The target is ribosomal RNA small subunit methyltransferase G from Rhodobacterales, or possibly one domain of it: MHDVLRELDVSRETSERLARYADLLEKWSQKINLVSPTTLSEADVRHFADSAQLLTLVHPENGKWVDLGSGAGFPGLVVATIAAERHPALHVIMIESDQRKCVFLRTVIRELGLEARVLTERIERVEPQQAQYISARALAPLDDLLPLVHRHCAPGCVALLPKGATWKKEVEKARGQWRFSLASHKSRTDPGAVILEIGDIAHA

The starting binder is a nanobody, numbered sequentially along its chain: DVQLQESGGGLVQAGGSLRLSCAASGSISDFYAMGWWRQAPGKEREFVARIGLLGFTVLADSVKGRFTISIDSAENTLALQMNRLKPEDTAVYYCFALNDDRYWGQGTQVTVSS

Here is the predicted structure of the unmutated complex.
Amino acid sequence: MHDVLRELDVSRETSERLARYADLLEKWSQKINLVSPTTLSEADVRHFADSAQLLTLVHPENGKWVDLGSGAGFPGLVVATIAAERHPALHVIMIESDQRKCVFLRTVIRELGLEARVLTERIERVEPQQAQYISARALAPLDDLLPLVHRHCAPGCVALLPKGATWKKEVEKARGQWRFSLASHKSRTDPGAVILEIGDIAHA
Amino acid sequence: DVQLQESGGGLVQAGGSLRLSCAASGSISDFYAMGWWRQAPGKEREFVARIGLLGFTVLADSVKGRFTISIDSAENTLALQMNRLKPEDTAVYYCFALNDDRYWGQGTQVTVSS
Repeated sequence: MHDVLRELDVSRETSERLARYADLLEKWSQKINLVSPTTLSEADVRHFADSAQLLTLVHPENGKWVDLGSGAGFPGLVVATIAAERHPALHVIMIESDQRKCVFLRTVIRELGLEARVLTERIERVEPQQAQYISARALAPLDDLLPLVHRHCAPGCVALLPKGATWKKEVEKARGQWRFSLASHKSRTDPGAVILEIGDIAHA
Repeated sequence: DVQLQESGGGLVQAGGSLRLSCAASGSISDFYAMGWWRQAPGKEREFVARIGLLGFTVLADSVKGRFTISIDSAENTLALQMNRLKPEDTAVYYCFALNDDRYWGQGTQVTVSS
């Protein structure tokens, strides 16, 4: 778990930002349904490392990283928090339709001074964002997710999509309607899970 | 309708100092963060520094130890103190501010002679 953050050479300042994010998450989860109680008890180790591992797969020196259906900020807000020092020219955009979750996301951004924005809207209604990187966690099955990713990709976009144990079946089903390049990376935090690296998305 | 106005640019000899200021038309507390980018002739705009309202700062590696970013809430201004300037610091310096939108100033020229 902590090995992911060590690999990223997370500074003391970034650790302090992550700690403050965790404190806000706990406080706000008492008032709104951000995460389950089980998730909250594990947030500072598993969920942060689970999101942070995306930054071990790409080196986003600049441009846009778009996170779809950001919820409590996994992975988008974790990425933005670590990227504040590691990739200071990266701009993170979080698309989330739930107004209360968006207020939470903006609160964290403001308190930590992050290079990030929140778009309070349904993903399919936001203007195409022309992202260089896209992430989405636990949003939809892959065949339903790919149209949303495709809408917001710039040419050369890399999508990083955490998936559970059924990912092979999801890929097989998605190939019926979509063409895309694929690399799978074993999750560093969840046995049986992967991060799907997807590019060159087109209708089949 | 946010307007950002930089000041404090100019010509300075290598090893010298300059202090840039950025005034905003509205309250700076309305932003998530403010900061500075710069663009040298023939190059792309590059990140210099950013500060959040709670005091978290980020500086580009090339300016760490030489530049300091700060907010003066009483004067409603952002500042960049630039010390031990090098010819490589020659650029147009742009103030930026961030909330749900991103705002840029018009830029101020900094020229460091050798």

All structures and binding outcomes here are computational estimates, and none has been measured.

The first candidate swaps the binder's Ala33 to Tyr. In the starting design, which serves as the baseline, this CDR1 alanine rests against the target's Gly113. The variant is predicted to perform far worse than the baseline, and the model finds no reliable way to dock it. Glycine has no side chain, so Ala33 lies close to the target's backbone, where an aromatic ring probably cannot fit.

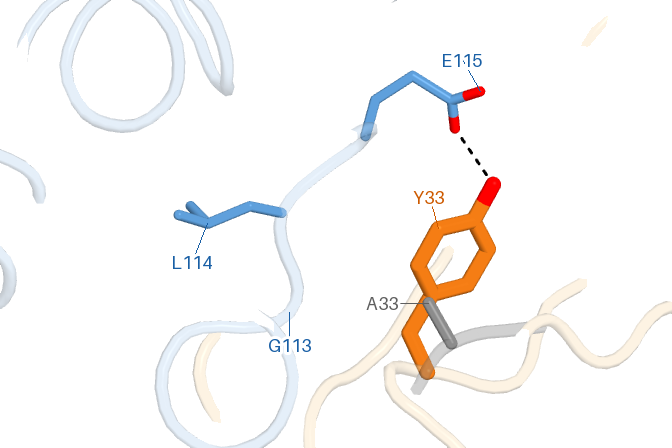
Ala33 to Tyr near the target's Gly113, Leu114 and Glu115, with the old side chain gray, the new one orange and target residues blue. Dashes in these pictures mark polar contacts in a single prediction; some don't hold up in repeat predictions, and the text doesn't count them.

Next comes Asp100 to Thr, in CDR3. The aspartate lies against the target's Arg106 and forms a salt bridge with it, while its backbone hydrogen-bonds to the target's Arg117. Modelled binding drops sharply, leaving no trustworthy complex to inspect. Threonine removes the charge, shortens the polar reach and adds a branch near the backbone, so this swap alone cannot tell us which change matters.

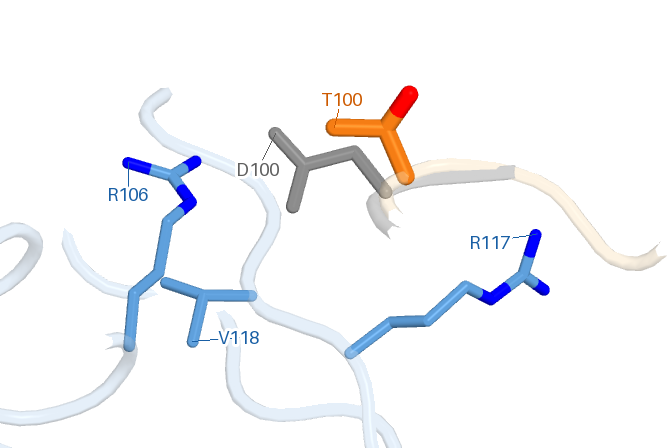
Asp100 to Thr, with the target's Arg106, Arg117 and Val118.

Consider Phe56 to Tyr, in CDR2. The phenylalanine ring sits against the target's Arg17, Arg20, Glu111 and Leu112. With this swap, predicted affinity is about conserved, and the baseline stays. Tyrosine keeps all those neighbors except Arg20, and its hydroxyl finds no hydrogen-bond partner on the target. The ring common to both residues probably does the useful work.

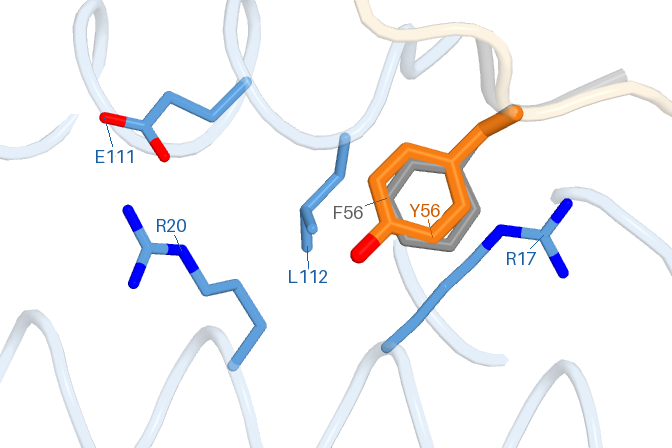
Phe56 to Tyr among the target's Arg17, Arg20, Glu111 and Leu112.

Asp100 to Ser returns to the binder residue that pairs with the target's Arg106 and bonds through its backbone to Arg117. The swap renders the binder far less sticky in the model, again without a dependable bound structure. Serine is unbranched, so threonine's branch cannot be the whole explanation. A short hydroxyl side chain appears to be a poor substitute for aspartate here.

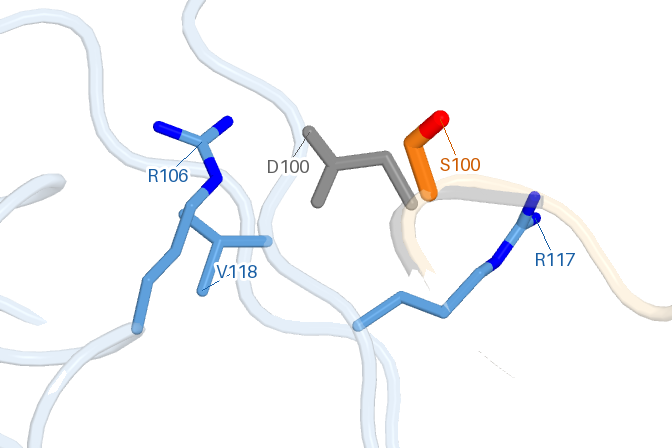
Asp100 to Ser beside the target's Arg106, Arg117 and Val118.

Now take Gly52 to Leu. This CDR2 glycine only grazes the target's Gly113. The swap seems to diminish predicted affinity severely, and no convincing docking emerges. A residue with little contact can still matter: glycine may let the two chains approach closely, or let CDR2 adopt a shape that leucine disfavors.

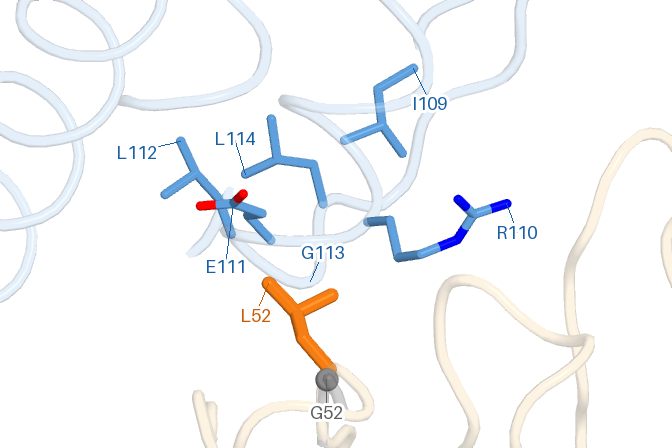
Gly52 to Leu, overlaid on the baseline's pose, with target residues Ile109 through Leu114.

The next swap is Arg50 to Gly, also in CDR2. The arginine lies along the target's Glu115, forms a salt bridge with it, and hydrogen-bonds to the backbone of Ala84, Pro88 and Gly113. This variant is computed to perform far worse than the baseline, and its placement on the target is uncertain. Glycine can replace none of those side-chain interactions, so the swap likely removes an anchor linking separate parts of the target's surface.

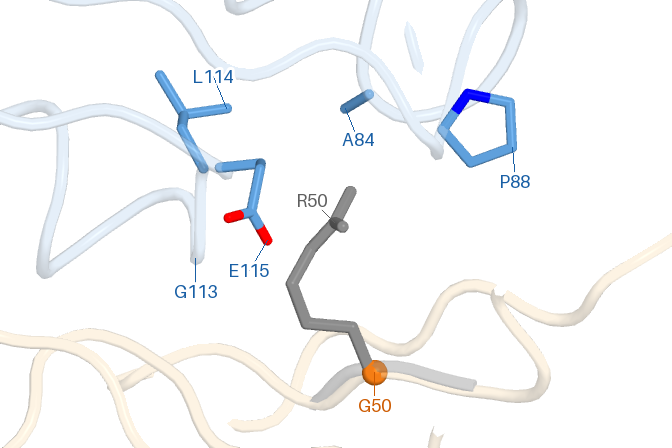
Arg50 to Gly, overlaid on the baseline's pose, with the target's Ala84, Pro88, Gly113, Leu114 and Glu115.

Gly52 to Met puts an unbranched, flexible side chain where the binder's glycine brushes the target's Gly113. Binding falls steeply, per the model, which cannot settle on a bound arrangement. Methionine can bend around obstacles more readily than leucine, yet fares similarly. That suggests there is no room for a large side chain, or that the loop needs glycine's backbone freedom.

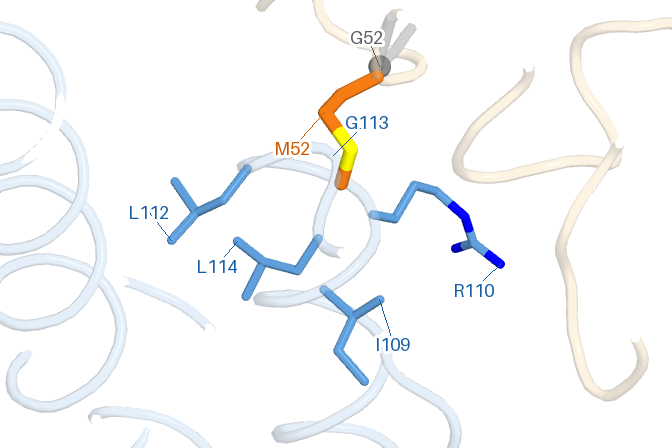
Gly52 to Met, overlaid on the baseline's pose, near the target's Ile109, Arg110, Leu112, Gly113 and Leu114.

Back in CDR1, consider Tyr32 to Phe. The tyrosine leans on Arg106, Ile109 and Arg110 of a target helix and hydrogen-bonds to Arg106. The swap gives a predicted affinity that is compromised. Phenylalanine keeps the packing but loses the hydrogen bond, while elsewhere the binder's Asp101 gains a salt bridge to the target's Arg117. Since only a hydroxyl has been removed, we can infer that this site prefers a side chain with a polar group.

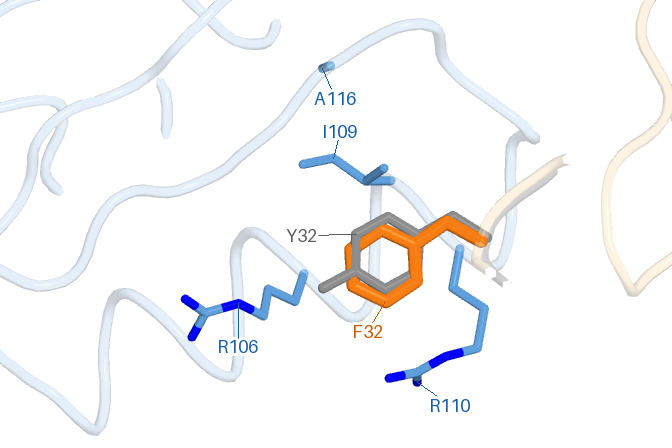
Tyr32 to Phe, with the target's Arg106, Ile109, Arg110 and Ala116.

Phe96 to Asn changes a residue at the base of CDR3 that makes only glancing contact with the target's Glu115. The swap makes the binder stickier in the model, and this candidate becomes the baseline. Asparagine is just as marginal a contact. Elsewhere, the binder's framework residue Phe47 gains contact with the target's Ala89, while Arg50 loses its hydrogen bonds to the backbone of Ala84 and Gly113. These contacts do not explain the gain, which may be indirect.

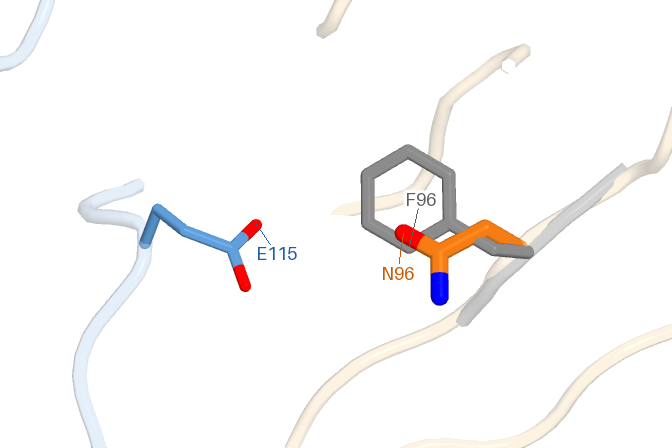
Phe96 to Asn near the target's Glu115.

With Asn96 in place, the next candidate swaps Val58 to Leu. This CDR2 valine sits against the target's Ala84 and Glu85. The swap appears to diminish computed affinity greatly, and no credible complex is found. Leucine is similarly hydrophobic but reaches farther, so crowding against the target is a plausible cause.

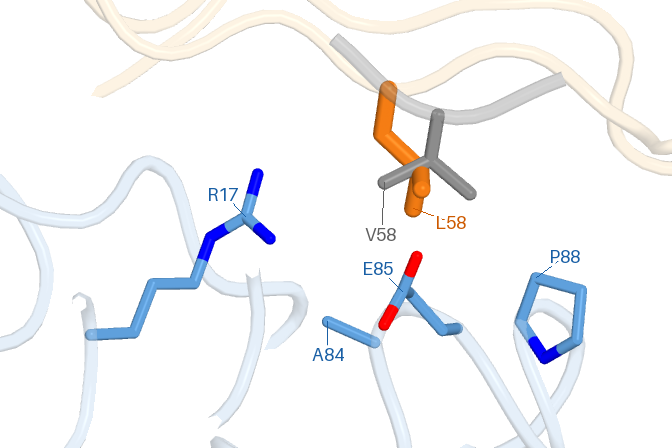
Val58 to Leu, with the target's Arg17, Ala84, Glu85 and Pro88.

Asp100 to Asn exchanges the binder's carboxylate for an amide of similar shape. In the current baseline, the aspartate still lies against the target's Arg106 and forms a salt bridge with it. The variant is predicted to perform on par with the baseline, and is not carried forward. Asparagine gives up Arg106, but hydrogen-bonds through its backbone to the target's Arg117 and also bonds to the backbone of Val118. The binder's neighboring Asp101 picks up a salt bridge to Arg117.

A charge at position 100 therefore looks dispensable when other bonds compensate. Aspartate and asparagine share a length and a flat polar end that serine and threonine lack, which may explain the pattern, although those two were tried on the earlier baseline.

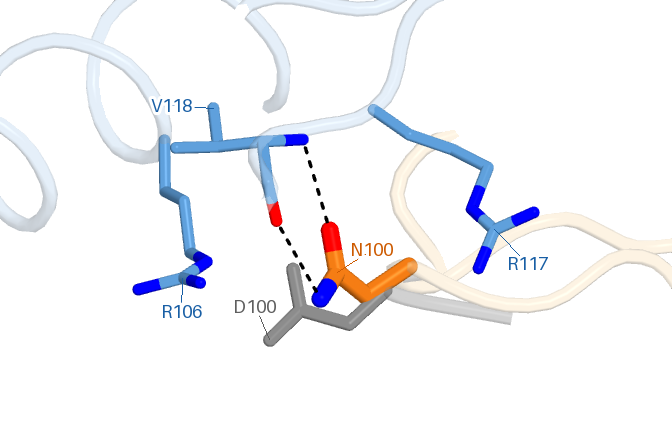
Asp100 to Asn, with the target's Arg106, Arg117 and Val118.

Val58 to Ile adds one carbon to the binder side chain that meets the target's Ala84 and Glu85. Modelled binding drops, though less than with leucine. Isoleucine touches Ala84 and Arg17 but no longer Glu85. The binder gains salt bridges from Lys64 to the target's Glu85 and from Asp101 to Arg117, while Phe47 loses contact with Ala89 and Asp100 no longer nestles against Arg106. Extra bulk probably nudges the binder out of place, and new salt bridges do not guarantee a better design.

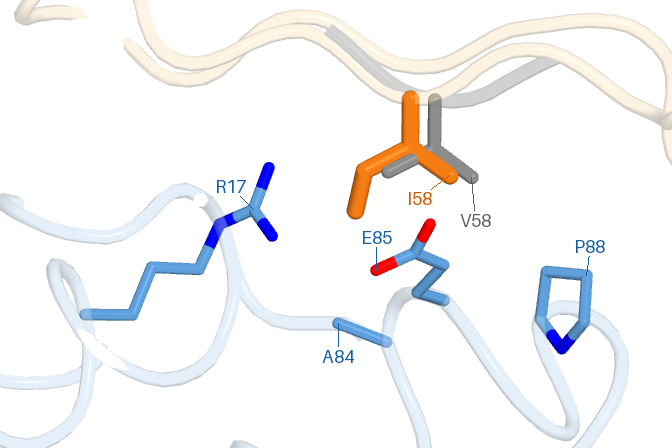
Val58 to Ile near the target's Arg17, Ala84, Glu85 and Pro88.

Now consider Tyr32 to Gln. In this baseline, the binder's tyrosine rests on the target's Arg106, Ile109 and Arg110, without its earlier hydrogen bond. The swap gives an improved predicted affinity, and Gln32 joins Asn96 in the baseline. Glutamine keeps contact with Ile109 and Arg110 and hydrogen-bonds to the backbone of the target's Leu114 and Ala116. Some packing is lost elsewhere, between the binder's Phe47, Leu98 and Asp100 and the target's Ala89, Arg117 and Arg106, respectively.

The new hydrogen bonds apparently outweigh those losses. An amide on a flexible stem can both donate and accept, which suits exposed backbone. Read alongside the phenylalanine result, this suggests that a well-placed polar group matters more here than a ring.

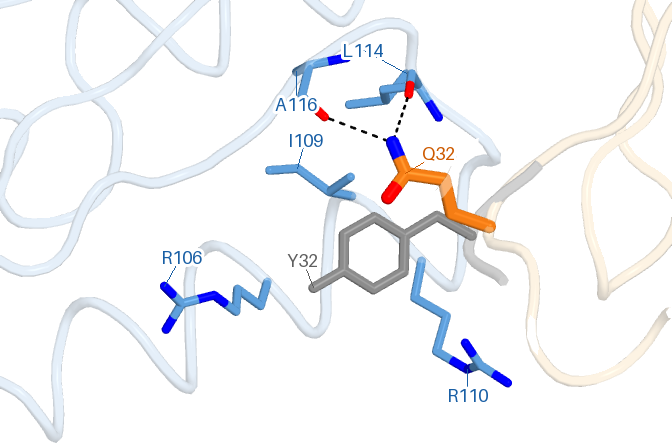
Tyr32 to Gln, with the target's Arg106, Ile109, Arg110, Leu114 and Ala116.

Leu98 to Pro alters a CDR3 residue that lies against the target's Glu115. The swap leaves the binder much less sticky in the model and is dropped. Proline makes no lasting contact with the target. In the binder's CDR1, Ser29 loses its backbone hydrogen bond to Arg110, and Gln32 loses its bonds to Leu114 and Ala116. CDR2 gains a backbone bond from Leu53 to the target's Arg110 and a contact from Phe56 to Glu16, evidently too little to compensate. Proline restricts the backbone, so it may distort CDR3 and unsettle CDR1 nearby.

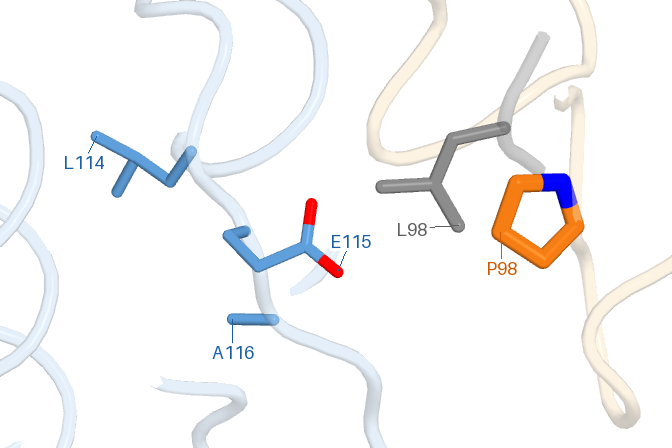
Leu98 to Pro beside the target's Leu114, Glu115 and Ala116.

Val58 to Ser puts a smaller, polar residue where the binder's valine meets the target's Ala84 and Glu85. The swap seems to enhance predicted affinity, and it is carried forward. Serine hydrogen-bonds to the backbone of Ala84, and the binder's Phe56 gains contact with the target's Glu16. Together with leucine and isoleucine, this points to a tight site where a small hydrogen-bonding group fits better than added hydrocarbon.

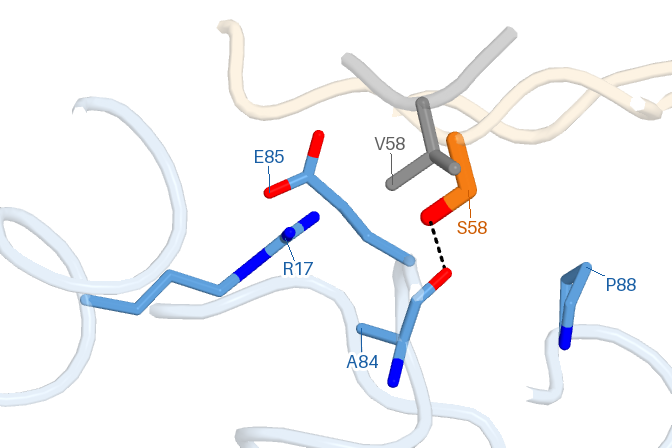
Val58 to Ser, with the target's Arg17, Ala84, Glu85 and Pro88.

The best design overall combines Tyr32 to Gln, Val58 to Ser and Phe96 to Asn. It has a confidently modelled interface and is predicted to bind far better than the starting nanobody.

Its sequence is: DVQLQESGGGLVQAGGSLRLSCAASGSISDFQAMGWWRQAPGKEREFVARIGLLGFTSLADSVKGRFTISIDSAENTLALQMNRLKPEDTAVYYCNALNDDRYWGQGTQVTVSS

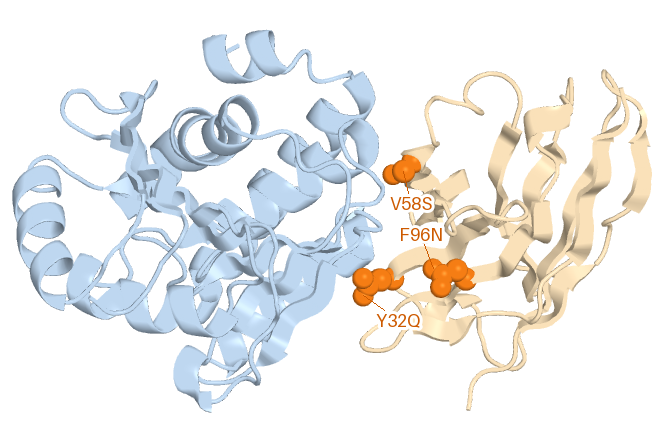
The whole final complex, with the target pale blue, the binder pale orange and the side chains that differ from the start as orange spheres.

For this target, the predictions favor polar side chains that reach exposed backbone: glutamine at binder position 32 for the target's Leu114 and Ala116, and serine at 58 for Ala84. They favor keeping Arg50 and Leu98 against the target's Glu115, which also pairs with the binder's Arg102, a residue never varied. Position 100 suits aspartate facing the target's Arg106, or asparagine bonding along Arg117 and Val118. Position 56 accepts phenylalanine or tyrosine against the target's Arg17 and Leu112, and position 96 prefers asparagine to phenylalanine for reasons that remain unclear.

The predictions argue against bulk at binder positions 33 and 52, which face the target's Gly113, and against anything larger than valine at 58. They also disfavor phenylalanine at 32, glycine at 50, proline at 98, and serine or threonine at 100.